Substitutions in a minibinder against a Thermotogota flavodoxin-like protein

The target was a flavodoxin-like domain-containing protein from Thermotogota.

Target sequence: MKTCILYAGKYGTTEHIAKMIQSKLGNDAVLINLTDQKKPDISAAERVVIGSGVYMGKARKEVRHFCKTRASELSSKRTALYLCCMENVEAEVEKYFQKAFPEAVLSKAIVHRRFPGALVRSQKEGWMTRAMFERMRQTNAERKEPVEQWVAAFVETITR

Starting minibinder sequence: GISFVKYVRRVLIIAVEYMPPGEADEIAKKFMKFDLLNPTIEFGETIKKVMEYILSEVKLDEEDQELFQDVYEEFKKDFEEFKKSQ

Co-folded model of the target and the binder:
Amino acid sequence: MKTCILYAGKYGTTEHIAKMIQSKLGNDAVLINLTDQKKPDISAAERVVIGSGVYMGKARKEVRHFCKTRASELSSKRTALYLCCMENVEAEVEKYFQKAFPEAVLSKAIVHRRFPGALVRSQKEGWMTRAMFERMRQTNAERKEPVEQWVAAFVETITR
Amino acid sequence: GISFVKYVRRVLIIAVEYMPPGEADEIAKKFMKFDLLNPTIEFGETIKKVMEYILSEVKLDEEDQELFQDVYEEFKKDFEEFKKSQ
């Protein structure tokens, strides 16, 4: 099944998650960074994955704009959505999705999932940065998150 | 009560996105001595100084600059309220 994986981000976890998804889907999946390619041709894609980091409770503008202007086209495709954020309280995460994606896109998506924020980039961050994110995670009573397992489950859901 | 954790999180997300890892570590180090659940005036002043540094010295893209400016204004309101409650 031809798949486009669309994401917006420059340095980030969102791209890393997109690459993990592509690796599990195989050769029929193409990565498109909306920061670089704002009007991608997705006409040949049967499945579209859309991902963004969250900052200040908002997805990246490139993702918000794409979903708003292309909602009708997306409605004819199998869509799946993800957000990368530190927030892990389910009700708050759901508010992020409702702000990020038009209702028509969100309600028709096969699945929408939160992944962790900047912690996925741990090999690039220094020790103090990782320690501070860990401390903040603990104040929210978060457990360490098995990102690879969550990505695998996400891919399994969208390939059924 | 007033929580400062969300402001530290927002600062560190920007640092990770826009700074080399060593520089981001120096930002993170500034917060290591504070109890994240118990605000103090020193904690708030540290957040303020780091936010001001980011706004003046880090080249954010236009959307992130606008959003982070809003965070800074929100923080200043919370910090002034916190100081009045002391």
């Amino acid at each position: 099944m031809k798949t486009c994986i669309l994401y917006a981000g420059k340095y980030g976890t969102t791209e890393h998650i997109a690459k993990m998804i592509q690796s599990k889907l195989g050769n029929d999946a193409v990565l498109i960074n909306l920061t670089d390619q704002k009007k991608p041709d997705i006409s040949a894609a049967e499945r579209v994955v859309i991902g963004s980091g969250v900052y200040m409770g908002k997805a990246r503008k490139e993702v918000r704009h794409f979903c708003k202007t292309r909602a009708s086209e997306l409605s004819s495709k199998r869509t799946a959505l993800y957000l990368c954020c530190m927030e892990n309280v389910e009700a708050e995460v759901e508010k992020y999705f409702q702000k990020a994606f038009p209702e028509a896109v969100l309600s028709k998506a096969i699945v929408h999932r939160r992944f962790p924020g900047a912690l996925v980039r741990s090999q690039k961050e220094g020790w103090m940065t990782r320690a501070m994110f860990e401390r903040m995670r603990q104040t929210n009573a978060e457990r360490k998150e098995p990102v690879e397992q969550w990505v695998a489950a996400f891919v399994e859901t969208i390939t059924r | 009560g007033i929580s400062f954790v969300k402001y530290v999180r927002r600062v560190l997300i920007i640092a990770v996105e826009y700074m080399p890892p060593g520089e981001a570590d120096e930002i993170a180090k500034k917060f290591m001595k504070f109890d994240l659940l118990n605000p103090t005036i020193e904690f708030g002043e540290t957040i303020k100084k780091v936010m001001e540094y980011i706004l003046s010295e880090v080249k954010l893209d236009e959307e992130d600059q606008e959003l982070f400016q809003d965070v800074y204004e929100e923080f200043k309101k919370d910090f002034e309220e916190f100081k009045k409650s002391q």

All structures and effects described here were computed, and none was confirmed by experiment.

1. After p.Leu37Asn and p.Tyr53Lys, the binder was predicted to hold the target about as tightly as the starting design, which remained the current lead. Leu37, in a binder loop, had packed against target Thr139. Asn37 kept that contact and added a hydrogen bond to the backbone of target Asn140, while position 53, in helix 3, made no steady contact in either form. Losses elsewhere, including the bond from binder Asp25 to the backbone of target Trp127, may have offset the addition.

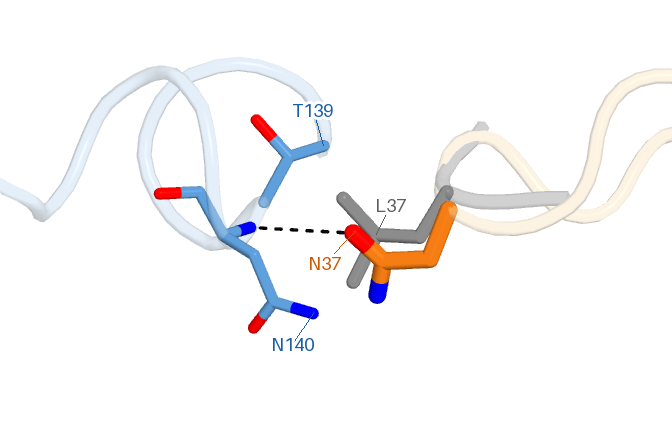
p.Leu37Asn beside target Thr139 and Asn140, with the old side chain in gray, the new one in orange and target residues in blue. Throughout, dashed lines are the polar contacts of just the one model drawn; the description keeps to bonds found in a majority of the models.

2. Predicted engagement of the target by the p.Glu63Tyr variant persisted essentially unchanged, and the substitution was set aside. Glu63, in binder helix 4, had packed against target Lys61 and formed a salt bridge with target Arg64. Tyr63 instead lay against target Lys58 and hydrogen-bonded to its backbone, apparently an even trade.

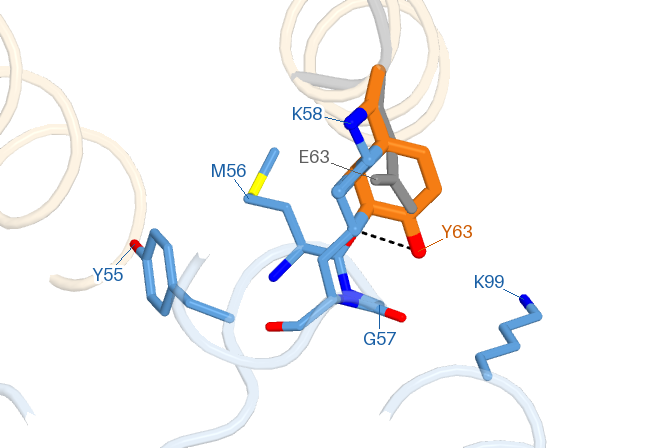
p.Glu63Tyr near target Met56, Gly57 and Lys58, with the old binder laid onto the new pose.

3. With p.Leu12Ile and p.Asp61Tyr in place, the modelled binder underperformed the current lead, and both were dropped. Leu12, in helix 1, had rested on target Met132 and Phe133, whereas the binder's loop residue Asp61 had no steady partner. The variant could not be placed reliably on the target. Isoleucine branches closer to the backbone than leucine and may have fitted this hydrophobic patch poorly, but neither substitution was tried alone.

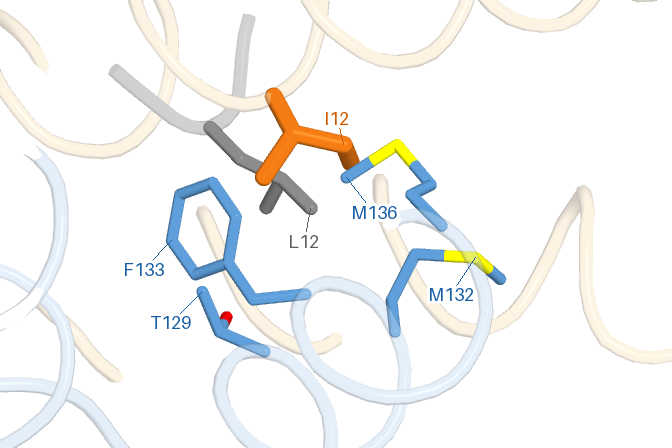
p.Leu12Ile with target Thr129, Met132, Phe133 and Met136.

4. If tested, p.Leu67Trp would be expected to come out level with the current lead, so it was not retained. Leu67, in binder helix 4, had packed against target Met56 and Lys58, but the larger tryptophan found no lasting contact. The leucine's packing therefore seemed to contribute little in this design.

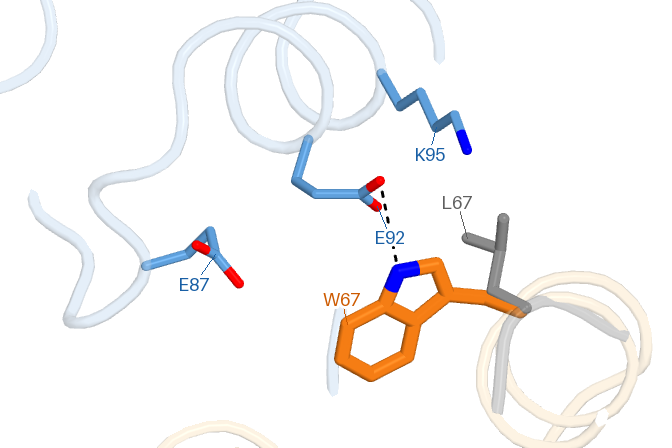
p.Leu67Trp with target Glu87, Glu92 and Lys95, with the old binder laid onto the new pose.

5. It seemed that p.Arg9Gln with p.Arg10Leu left predicted affinity where it was, and the current lead stood. In binder helix 1, Gln9 packed against target Met86 and Met136 just as Arg9 had. Arg10 had only grazed target Met56, while Leu10 settled against both Met56 and Tyr55. Neither positive charge appeared essential at this stage, although the extra hydrophobic packing could have masked a cost.

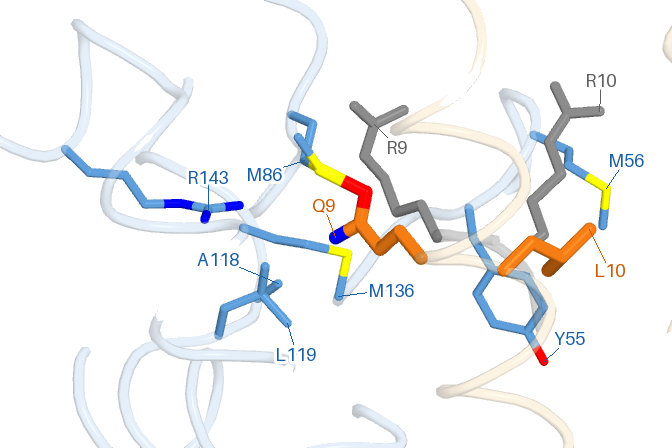
p.Arg9Gln and p.Arg10Leu with target Tyr55, Met56, Met86 and Met136.

6. After p.Val8Trp and p.Leu12Phe, the binder's computed grip was about as tight as that of the current lead, and neither was kept. Both aromatic side chains reached further from helix 1. Trp8 added target Met132 to the valine's contact with Met136, and Phe12 added target Thr129 and Met136 to the leucine's contacts with Met132 and Phe133. However, binder Ile13 shifted from target Phe133 to Met86, which binder Arg9 no longer touched. The added bulk seemed to redistribute the packing without improving it.

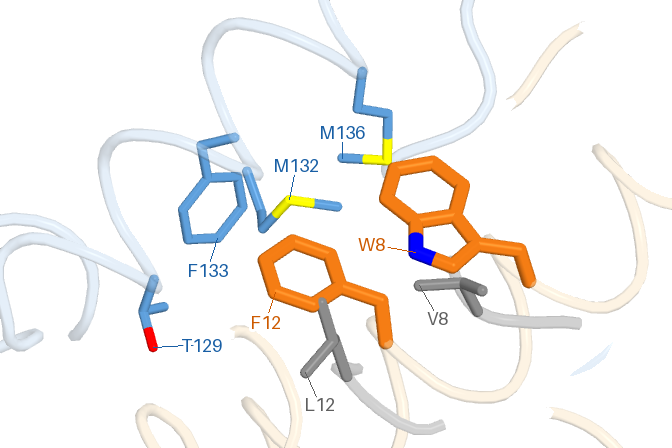
p.Val8Trp and p.Leu12Phe with target Thr129, Met132, Phe133 and Met136.

7. Modelled engagement by the variant carrying p.Lys29Ile and p.Leu67Arg held steady, and the pair was not adopted. Ile29, in binder helix 2, packed against target Met128 as the lysine had. Arg67 gave up the leucine's contacts with target Met56 and Lys58 and sat near the like charge of target Lys99. As in trial 4, position 67 appeared tolerant, perhaps because a flexible arginine can keep repulsion small.

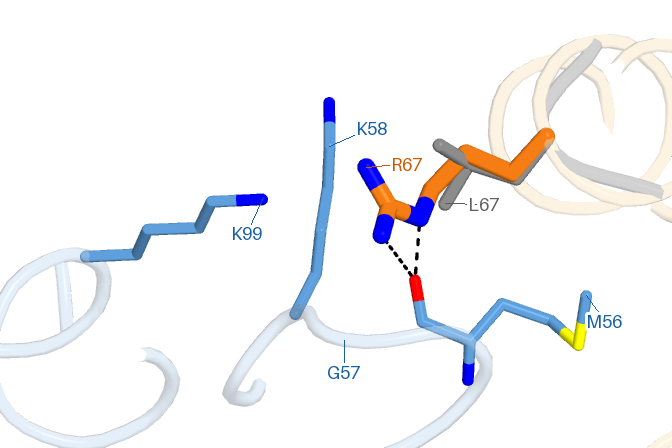
p.Leu67Arg near target Met56, Lys58 and Lys99, with the old binder laid onto the new pose.

8. With p.Val5Gln in place, the binder was predicted to outbind the current lead, and this variant replaced it. Val5, early in helix 1, had packed against target Met136. Glutamine preserved that contact and extended its amide to hydrogen-bond with target Thr139 and Asn140. A side chain with a nonpolar stem and a polar tip probably suited this border between hydrophobic and polar surface. Other contacts also shifted, including a new hydrogen bond from binder Glu17 to target Tyr55.

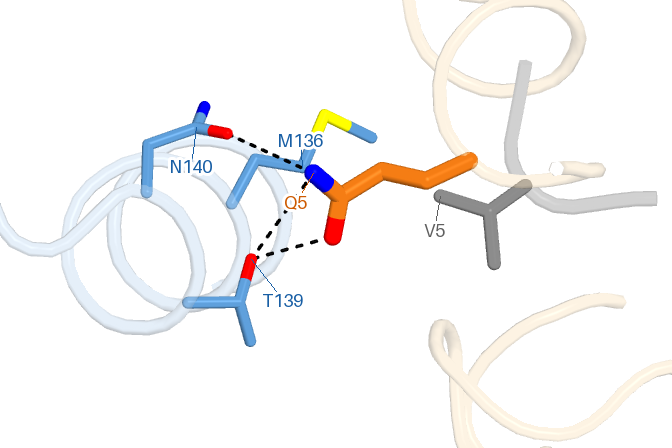
p.Val5Gln with target Met136, Thr139 and Asn140.

9. In a test, p.Ala28Leu would be expected to finish far behind the current lead, and it was discarded. Ala28, in binder helix 2, had packed against target Met128, and with leucine there the complex had no dependable pose. The likeliest reading was that the helix lay too close to the target to admit a larger side chain, even a hydrophobic one.

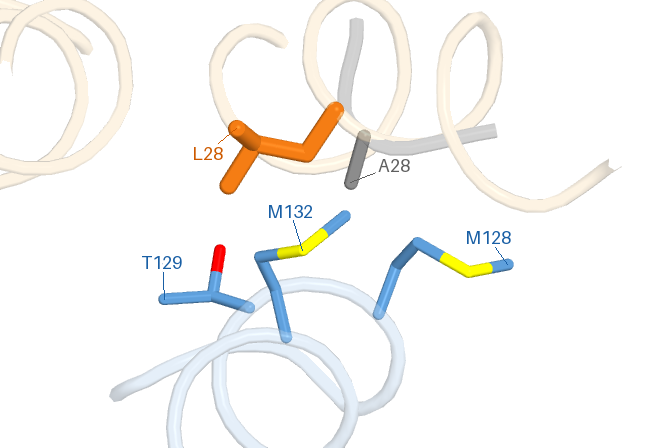
p.Ala28Leu with target Met128, Thr129 and Met132.

10. Together, p.Asp25Pro and p.Asp35Phe appeared to leave predicted affinity far lower, and both were rejected. Asp25, in binder helix 2, had packed against target Gly126 and Met128 and hydrogen-bonded to the backbone of Trp127, Met128 and Thr129, as well as to the Thr129 side chain. The binder's loop residue Asp35 had only brushed target Arg135. No trustworthy pose emerged for the variant. Proline cannot supply those side-chain bonds and can distort a helix, though this trial could not separate the two substitutions.

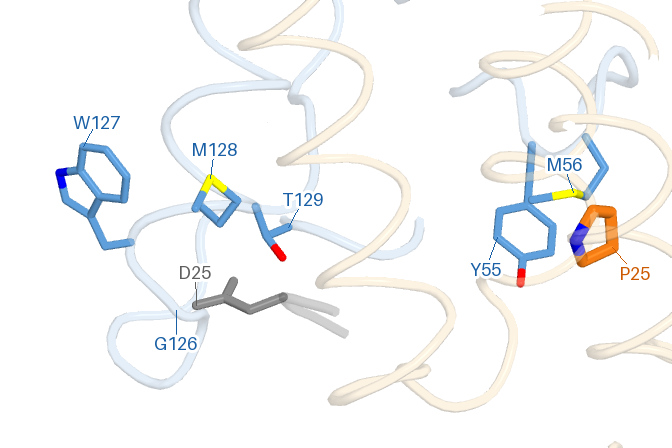
p.Asp25Pro near target Gly126, Trp127, Met128 and Thr129, with the variant laid onto the earlier design's pose.

11. After p.Asp25Ile alone, the binder was predicted to hold the target far more loosely than the current lead, so the aspartate stayed. Again the binding pose was uncertain. Backbone NH groups at the start of a helix, as around target Trp127 to Thr129, lack partners within that helix and welcome a carboxylate. Neither isoleucine nor proline could offer one, so the loss of this cap plausibly explained both results.

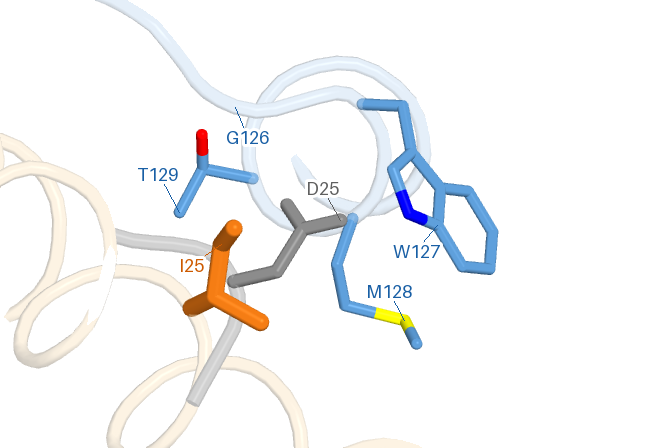
p.Asp25Ile with target Gly126, Trp127, Met128 and Thr129.

12. Computed engagement by the variant with p.Ser3Tyr and p.Leu37Asn intensified, and it became the current lead. Ser3, in the binder's opening loop, had made no steady contact. Tyr3 packed against target Glu87, Val89 and Glu92 and hydrogen-bonded to Glu87, which also gained a salt bridge with binder Arg9. Asn37 only skimmed target Thr139, where leucine had packed, and binder Gln5 lost its bond to that residue. The contacts pointed to the tyrosine, whose ring and hydroxyl suited a partly acidic patch, but no variant isolated its effect.

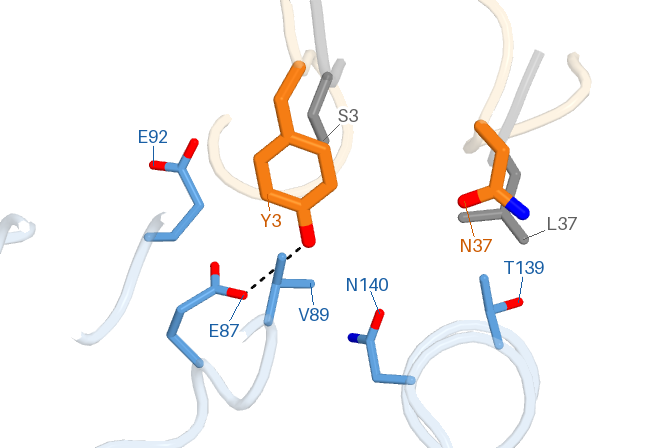
p.Ser3Tyr and p.Leu37Asn with target Glu87, Val89, Glu92, Thr139 and Asn140.

13. With p.Arg10Gln in place, the binder fell short of the current lead in the prediction, and arginine was kept. By now binder Arg10 packed against target Met56 and hydrogen-bonded to target Tyr96. The shorter glutamine retained only the packing, and binder Tyr3 also lost touch with target Val89. The missing hydrogen bond may have been responsible, since the arginine had not yet formed it when leucine was tolerated in trial 5.

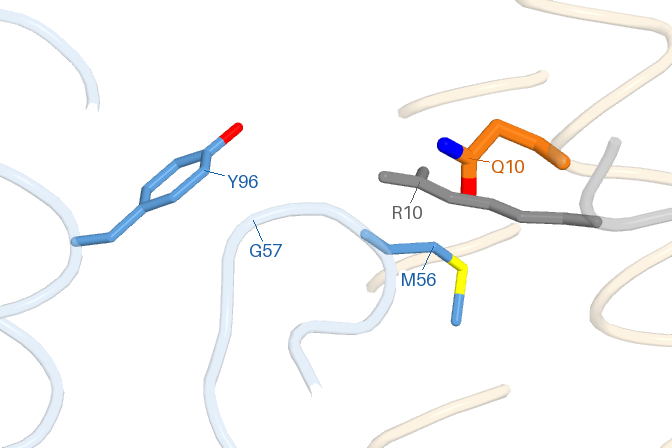
p.Arg10Gln with target Met56, Gly57 and Tyr96.

14. If put to the test, p.Gly44Leu would be expected to come out ahead of the current lead, and it was carried forward. Neither residue at this position in binder helix 3 made steady contact with the target. Binder Ala28 gained packing against target Met132, while binder Asp64 lost a hydrogen bond to target Tyr55, and these shifts did not clearly explain the result. Leucine favors a helix more than glycine does, so it may have steadied the binder's own fold.

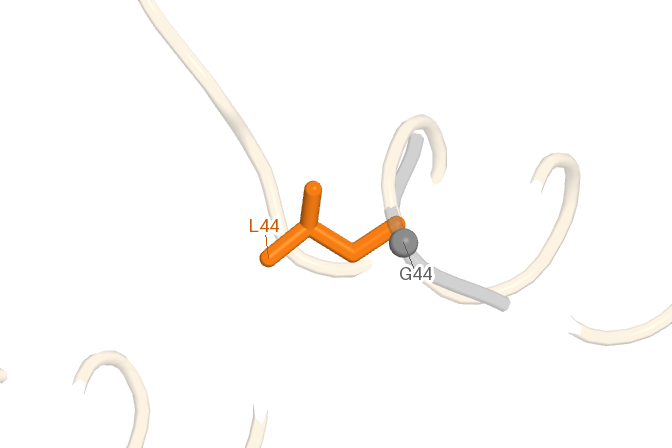
p.Gly44Leu in the binder, with no target residue close enough to be drawn.

15. It seemed that p.Val8Trp with p.Val71Ile left computed affinity much lower, and the current lead was unchanged. Trp8 again added target Met132 to its contact with Met136, and Ile71, in helix 4, packed against target Met56 as valine had. Binder Gln5 lost its packing on target Met136, and binder Lys6 lost a salt bridge with target Glu92. Tryptophan had been tolerated beside Val5 and Phe12 in trial 6, so any crowding presumably depended on its neighbors. Ile71 could also have been responsible, and the contacts did not fully account for so large a drop.

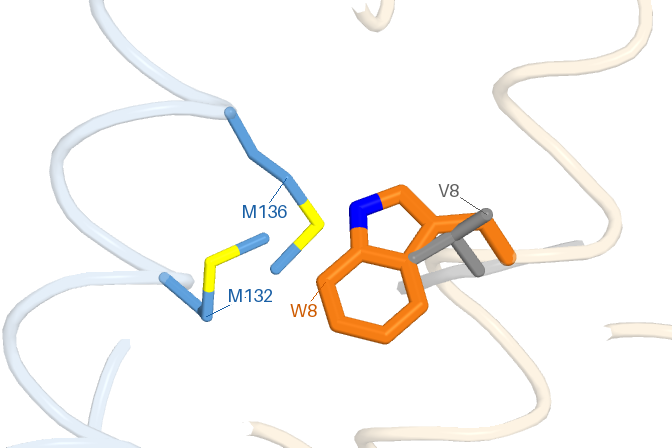
p.Val8Trp with target Met132 and Met136.

The best design overall came from trial 14 and carried p.Ser3Tyr, p.Val5Gln, p.Leu37Asn and p.Gly44Leu. It was predicted to bind far better than the starting design, with a confidently modelled interface.

Final minibinder sequence: GIYFQKYVRRVLIIAVEYMPPGEADEIAKKFMKFDLNNPTIEFLETIKKVMEYILSEVKLDEEDQELFQDVYEEFKKDFEEFKKSQ

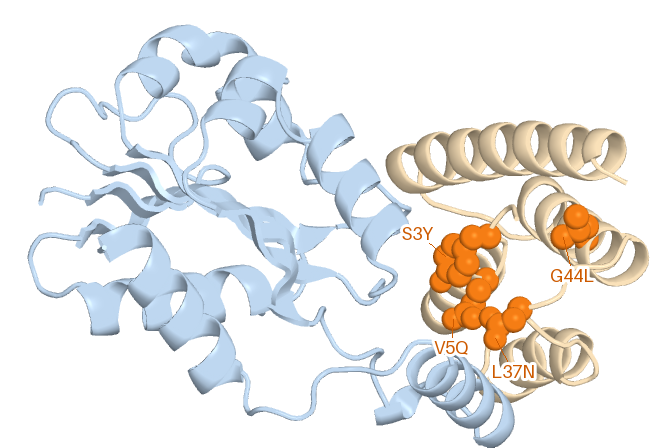
The whole final complex, with the target in pale blue, the binder in pale orange and the side chains that differ from the start as orange spheres.

The predictions favored a binder with Asp25 capping the target backbone at Trp127 to Thr129, and a small Ala28 close against target Met128 and Met132. Medium-sized hydrophobic side chains at binder positions 8, 12, 13, 32 and 36 covered the patch formed by target Met132, Phe133 and Met136, while binder Ile14, Leu67, Phe68 and Val71 gathered around target Met56. At the edges, the favored design used long side chains with polar tips: Tyr3 and Arg9 toward target Glu87, Gln5 toward target Asn140, and Arg10 toward target Tyr96. Leucine was also preferred to glycine at binder position 44, away from the interface. The predictions argued against replacing Asp25 with a nonpolar residue, enlarging Ala28, or shortening Arg10 once it reached Tyr96, and no variant with added aromatic bulk at positions 8, 12 or 67 brought a predicted gain.